Side-chain replacements in a minibinder against an archaeal isomerase

The target is 1-(5-phosphoribosyl)-5-((5-phosphoribosylamino)methylideneamino)imidazole-4-carboxamide isomerase from Thermoplasmata.

Target sequence: MDEYPVIKVRGGKIKVEDEVYRGKKVIEKMEKMIADYELVYVIDLDGCKKNSPNLELYKKVGGGIWLDACPRSVEDVMDIIVAGAEKITIWGMREEYFKEISEAVERDIFIGGKDVKWATEMVRKYNFRGIVIEEKQESMSKIETWKIFESQGFIRRVK

Starting binder sequence: VRFLEWFRAWIRALEELERLDPDGNGPAVRAVEQALERAIRLVRDWRREHPDEPDEDAALEAA

Folding the sequences together gives this model.
């Protein structure tokens, strides 16, 4: 499948189609989305803002998660892997951690960033899976590329 | 680096246990998850206390 729904998580809650889900209903809704689409792309706002991603939620969901939580260290990435994320987007991390991540992790790692050329170089240098770009960005390479269509709430493979 | 190799091996073990467990959530799976979480916490704490010496293998051995 070359397209997955995108959701945002904040404080253990999600908003889907103008409805807010909390508690056990978050898990149920995410499980249904995963059953329908095989995978859900999760932007964890608590990870990005506070370095406190909702890892207990993802453990309870148990699979089908592509997590974008702005991890800041190798240990943050390791925590995400233990939580069961099948794919991981790394956004805003400096290159100095990438060697260790590439050695520790056999999951699909995607590099995001404002600088698409730099992200492409990191994927090539460390043999990561691909890049994630925003709706207004373009990639000139053949590297596996996924674009977030934020207005539509989907991520789609474009290369 | 011995910790990184240890981590990879244990993640592979966890994945295999999840495949063999019909629920993917049995006591063996939970025990391995807890051991990994503890090791990661110990390495994180050690690095915070030794910012100029990021030898995570030393933290793992102290446990």
């Amino acid at each position: 499948m070359d397209e997955y729904p995108v959701i945002k998580v904040r404080g253990g809650k999600i908003k889907v189609e103008d409805e807010v889900y909390r508690g056990k209903k978050v898990i149920e809704k995410m499980e249904k989305m995963i059953a329908d689409y095989e995978l859900v792309y999760v932007i964890d706002l608590d990870g990005c803002k506070k370095n406190s991603p909702n890892l207990e939620l993802y453990k309870k969901v148990g699979g089908g998660i592509w997590l974008d939580a702005c991890p800041r260290s190798v240990e943050d990435v390791m925590d995400i892997i233990v939580a069961g994320a099948e794919k991981i987007t790394i956004w805003g991390m400096r290159e100095e951690y990438f060697k260790e991540i590439s050695e520790a992790v056999e999951r699909d790692i995607f590099i995001g960033g404002k600088d698409v050329k730099w992200a492409t170089e990191m994927v090539r240098k460390y043999n990561f899976r691909g890049i994630v770009i925003e709706e207004k960005q373009e990639s000139m390479s053949k590297i596996e590329t996924w674009k977030i269509f934020e207005s539509q709430g989907f991520i789609r493979r474009v290369k | 680096v011995r910790f990184l190799e240890w981590f990879r091996a244990w993640i592979r073990a966890l994945e295999e246990l999840e495949r063999l467990d019909p629920d993917g959530n049995g006591p063996a799976v939970r025990a391995v998850e807890q051991a990994l979480e503890r090791a990661i916490r110990l390495v994180r704490d050690w690095r915070r206390e030794h910012p100029d010496e990021p030898d995570e293998d030393a933290a793992l051995e102290a446990a």

All structures here are computer models, and the effects on binding are predicted from them, not measured.

The first candidate changes the binder's phenylalanine 7 to isoleucine on helix 1 and glutamate 37 to aspartate on helix 2. It scores below the starting design, which remains the template, the best design so far and the basis for the next candidate. In the template, Phe7 rests against the target's Met78 and Ile81, while Glu37 forms a salt bridge with the target's Lys59. The variant cannot be placed reliably, and the effects of its replacements cannot be separated.

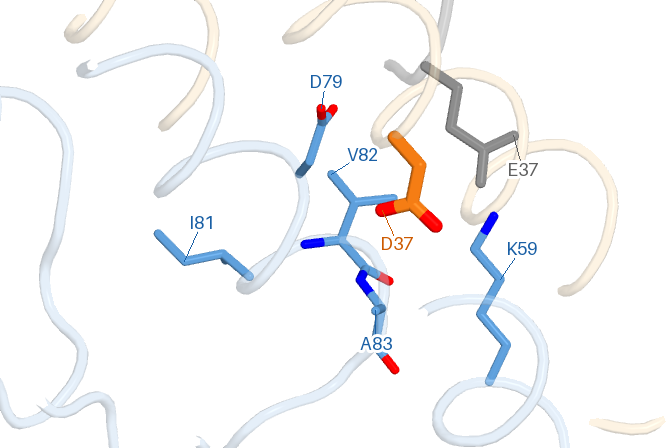
Glutamate 37 (old side chain, gray) to aspartate (new, orange), overlaid on the template's pose, with target residues including Lys59 and Val82 in blue. Throughout, dashed lines are the polar contacts of just the one model drawn; the text counts only contacts that most of the models share.

Changing phenylalanine 7 to valine alone is disfavored by the calculation. No dependable pose emerges, but a short, branched valine probably cannot cover the target's Met78 and Ile81 as the aromatic ring does. Valine is also less suited to a helix.

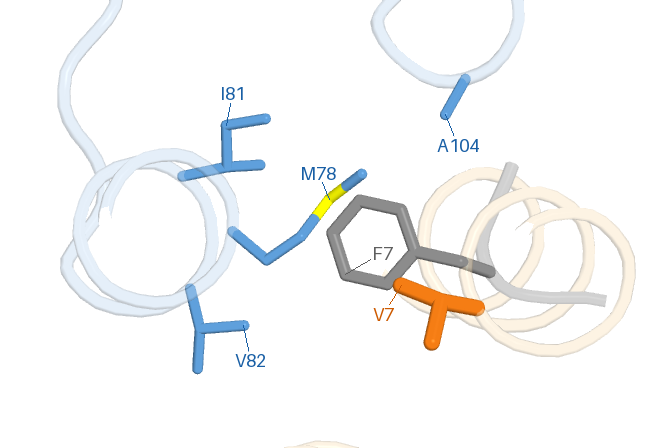
Phenylalanine 7 to valine, with the target's Met78, Ile81, Val82 and Ala104.

With arginine 44 to histidine, on helix 2, the candidate is expected to be a weaker binder. Arg44 lies along the target's Glu75 and forms salt bridges with its Asp76 and Asp79. The new contacts are uncertain, though histidine, shorter and mostly uncharged at neutral pH, seems a poor match for this acidic patch.

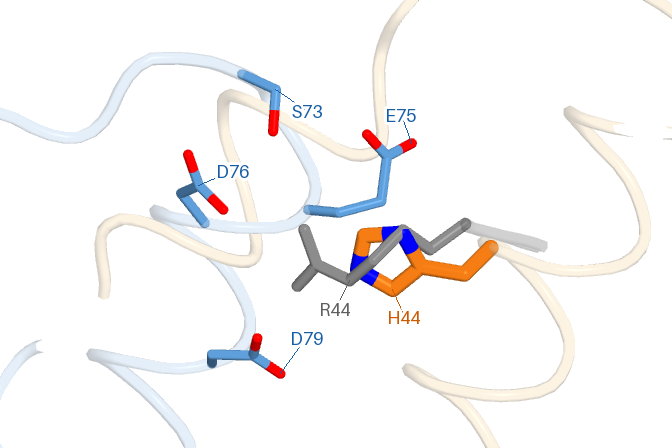
Arginine 44 to histidine, overlaid on the template's pose beside the target's Glu75, Asp76 and Asp79.

Glutamate 15 to glutamine, on helix 1, together with arginine 44 to phenylalanine is computed to be unfavorable. Both remove a charge used in the template, where Glu15 pairs with the target's Arg107 and Arg44 with the target's aspartates. Either loss could matter, and the model gives no trustworthy placement.

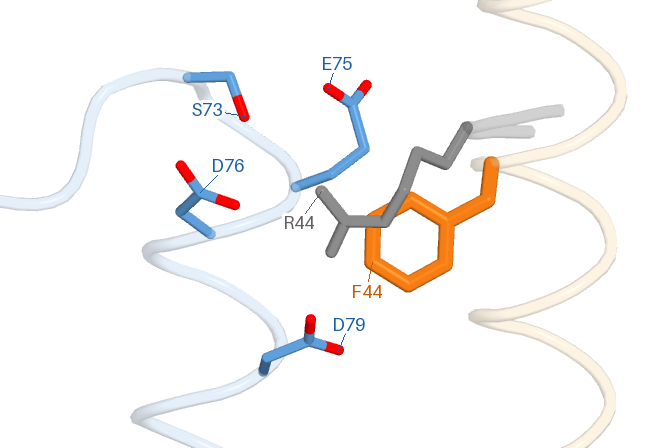
Arginine 44 to phenylalanine, overlaid on the template's pose near the target's Glu75, Asp76 and Asp79.

A candidate carrying glutamate 37 to leucine scores far above the template. Glu37 pairs with the target's Lys59, but it also lies against the target's nonpolar Val82 and near the like charge of the target's Glu56. Leucine gives up the salt bridge and keeps the Val82 contact, while the binder's Arg12 gains packing against the target's Glu106. A hydrophobic partner for Val82, with the repulsion gone, appears to be worth more than the ion pair. This candidate becomes the template.

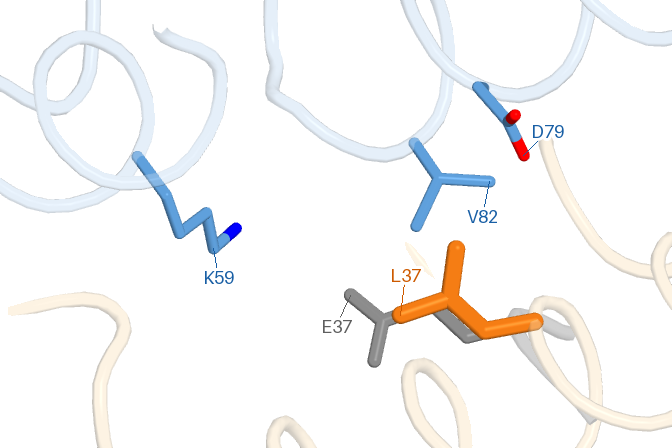
Glutamate 37 to leucine, with the target's Lys59, Asp79 and Val82.

Arginine 44 to histidine, tried again with Leu37 in place, is strongly disfavored. In this template Arg44 donates a hydrogen bond to the backbone of the target's Glu75 in addition to its salt bridges. Histidine presumably cannot span that network, although its own position is unresolved.

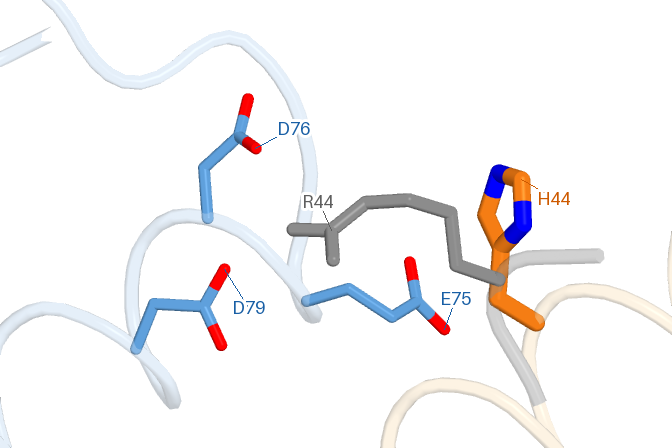
Arginine 44 to histidine, with the target's Glu75, Asp76 and Asp79.

Combining phenylalanine 7 to aspartate with isoleucine 40 to valine is expected to give a much weaker binder. The template's Phe7 touches the target's Met78, Ile81 and Ala104, and Ile40 reaches from helix 2 to the target's Glu75 and Met78. No clear binding arrangement is found. Burying a carboxylate among nonpolar groups is generally costly, but trimming Ile40 may contribute too.

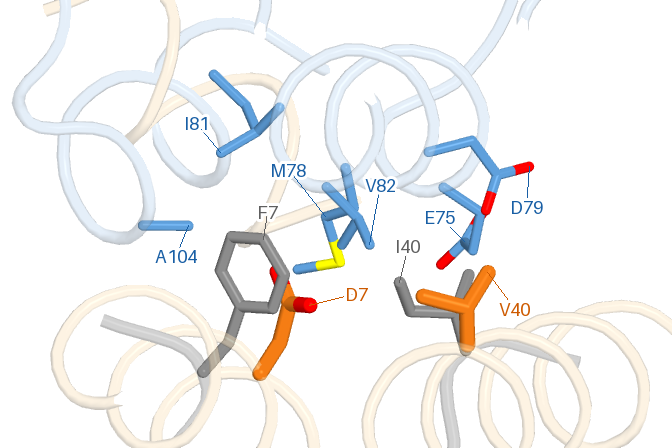
Phenylalanine 7 to aspartate and isoleucine 40 to valine, overlaid on the template's pose near the target's Glu75, Met78 and Ile81.

Leucine 36 to phenylalanine and isoleucine 40 to lysine, both on helix 2, together score far below the template. Leu36 normally sits against the target's Val82, a turn away from Ile40. The ring might crowd Val82, or the lysine might bring charge too close to the target's Met78, but without a reliable pose both ideas are conjecture.

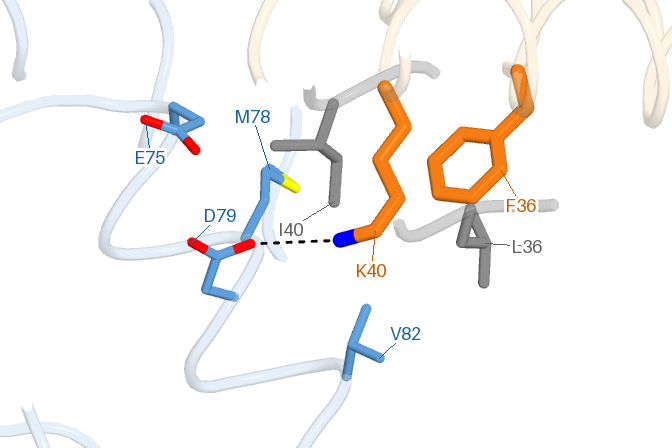
Leucine 36 to phenylalanine and isoleucine 40 to lysine, with the target's Glu75, Met78, Asp79 and Val82.

Glutamate 18 to arginine, on helix 1, is favored by the calculation. The glutamate has no consistent contact with the target, whereas arginine donates a hydrogen bond to the backbone of the target's Val82. Its length and donor groups probably let it reach a carbonyl at the end of that target helix. The binder's Ile11 also gains contact with Val82, while its Leu4, Arg12 and Glu33 lose packing against the target's Ala104, Glu106 and Val82, respectively. Arg18 joins Leu37 in the template.

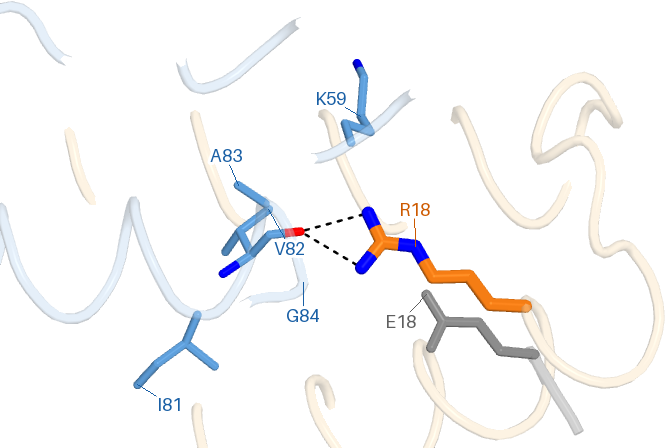
Glutamate 18 to arginine, with the target's Ile81, Val82, Ala83 and Gly84.

Next, phenylalanine 7 to leucine is computed to be highly unfavorable. The ring's contacts with the target's Met78, Ile81 and Ala104 give way to an uncertain pose. Since leucine is both nonpolar and comfortable in a helix, the result suggests that this site needs the size and flat shape of the ring.

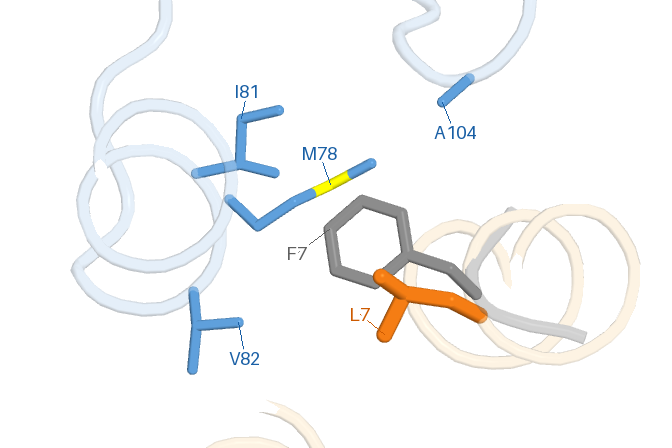
Phenylalanine 7 to leucine, with the target's Met78, Ile81, Val82 and Ala104.

The candidate with glutamate 15 to leucine and glutamate 33 to aspartate is expected to be a far weaker binder. In the template, Glu15 pairs with the target's Arg107, and Glu33, on helix 2, with the target's Lys59. Leucine cannot form a salt bridge and aspartate has less reach, but the model settles on no pose and neither replacement is tested alone.

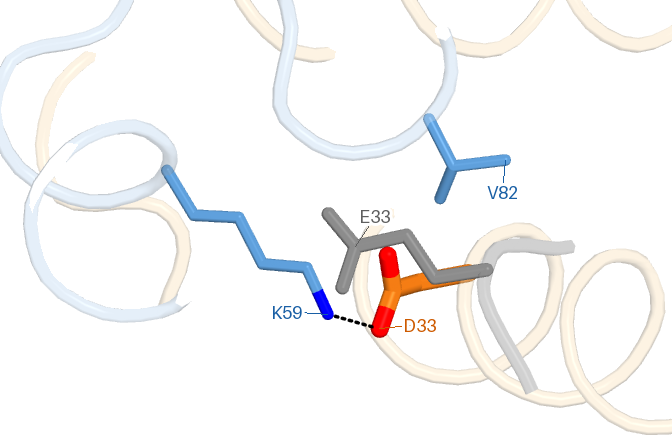
Glutamate 33 to aspartate, with the target's Lys59 and Val82.

Arginine 44 to lysine scores far below the template. Lysine still lies along the target's Glu75 and pairs with its Asp76, but the bridge to Asp79 and the hydrogen bond to the Glu75 backbone disappear. Positive charge alone seems insufficient: arginine's broad guanidinium group can engage several partners more readily than lysine's single amino group.

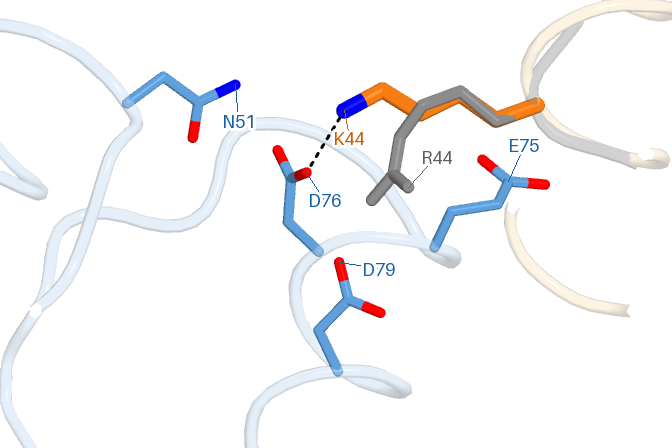
Arginine 44 to lysine, with the target's Asn51, Glu75, Asp76 and Asp79.

When leucine 4 to glutamine accompanies leucine 36 to phenylalanine, the calculation strongly disfavors the pair. Leu4, early in helix 1, leans on the target's Glu100, and Leu36 on the target's Val82. The new side chains cannot be located with confidence. Phe36 has now appeared in two disfavored candidates, each time with another replacement, so its own cost is unknown.

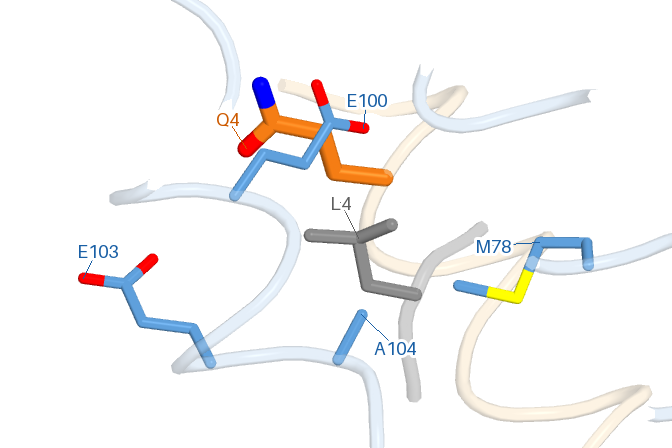
Leucine 4 to glutamine, with the target's Met78, Glu100, Glu103 and Ala104.

Arginine 44 to glycine is computed to be unfavorable. Glycine only grazes the target's Glu75, and the binder's Val43 and Arg47 stop packing against that residue. Meanwhile the binder's Arg41 picks up a salt bridge with the target's Asp79. This partial compensation may be why removing the side chain costs less than substituting lysine.

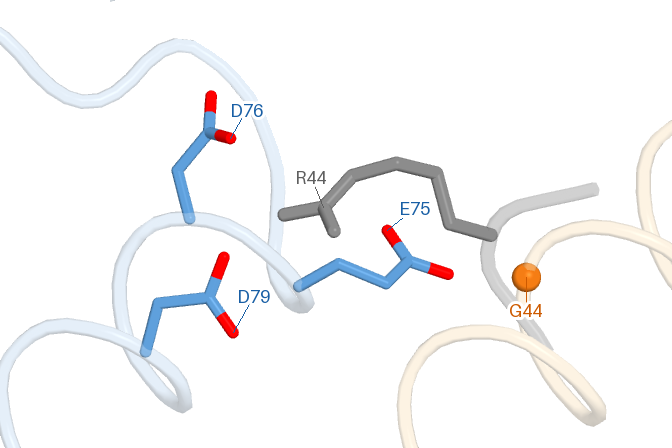
Arginine 44 to glycine, with the target's Glu75, Asp76 and Asp79.

With glutamate 15 to aspartate and, on helix 3, glutamate 56 to proline, the candidate is expected to be a stronger binder. Asp15 preserves the salt bridge with the target's Arg107. The binder's Glu56 sits near the like charge of the target's Glu100, which the neutral proline only brushes. Elsewhere, Leu4 regains contact with the target's Ala104, and Arg47 loses its packing against the target's Glu75. Relief of repulsion is a plausible explanation, though neither replacement can be credited separately. Both pass into the template.

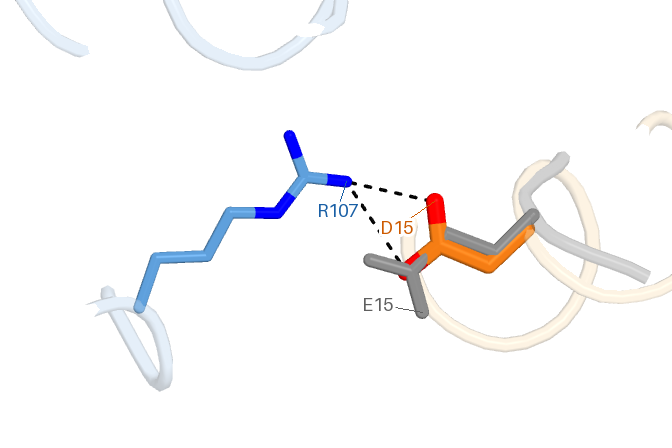
Glutamate 15 to aspartate, with the target's Arg107.

Phenylalanine 3 to asparagine, on helix 1, paired with arginine 44 to lysine is heavily disfavored. Phe3 covers part of the target's Met78, whereas asparagine finds no lasting partner. Lys44 here pairs with the target's Asp76 and Asp79 but lacks the hydrogen bond to the Glu75 backbone. The binder's Arg2 gains salt bridges with the target's Glu75 and Glu100, apparently too little to offset the combined losses.

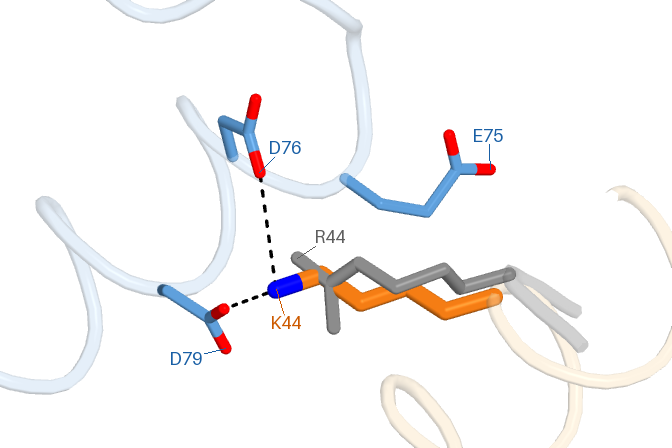
Arginine 44 to lysine, with the target's Glu75, Asp76 and Asp79.

The best design overall carries Asp15, Arg18, Leu37 and Pro56. It scores far above the starting design, and its interface is modelled with confidence.

Final binder sequence: VRFLEWFRAWIRALDELRRLDPDGNGPAVRAVEQALLRAIRLVRDWRREHPDEPDPDAALEAA

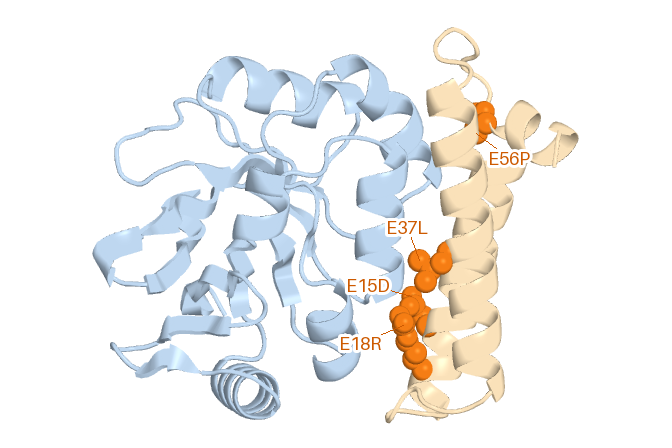
The whole final complex, with the target in pale blue, the binder in pale orange and the side chains that differ from the start as orange spheres.

The predictions favor a binder that covers the target's Met78, Ile81 and Val82 with nonpolar side chains, here Phe3, Phe7, Ile11, Leu36, Leu37 and Ile40. Single replacements give the clearest evidence: position 7 prefers phenylalanine to smaller aliphatic residues, and position 37 prefers leucine to glutamate, even at the price of a salt bridge. Beside this patch, position 44 is best as arginine, which engages the target's Asp76, Asp79 and Glu75 backbone together. Another arginine at position 18 is favored where it can reach the backbone of the target's Val82.

Around the edge, the best design matches charges, with its Arg12 facing the target's Glu106, Asp15 facing Arg107, Glu33 facing Lys59, and Arg47 facing Glu75 and Glu100. The calculations argue against shrinking Phe7 or exchanging Arg44, even for lysine. More tentatively, because those replacements come in pairs, they argue against putting polar groups on the nonpolar face, removing the acid at position 15, or leaving an acid at binder position 56 near the target's Glu100.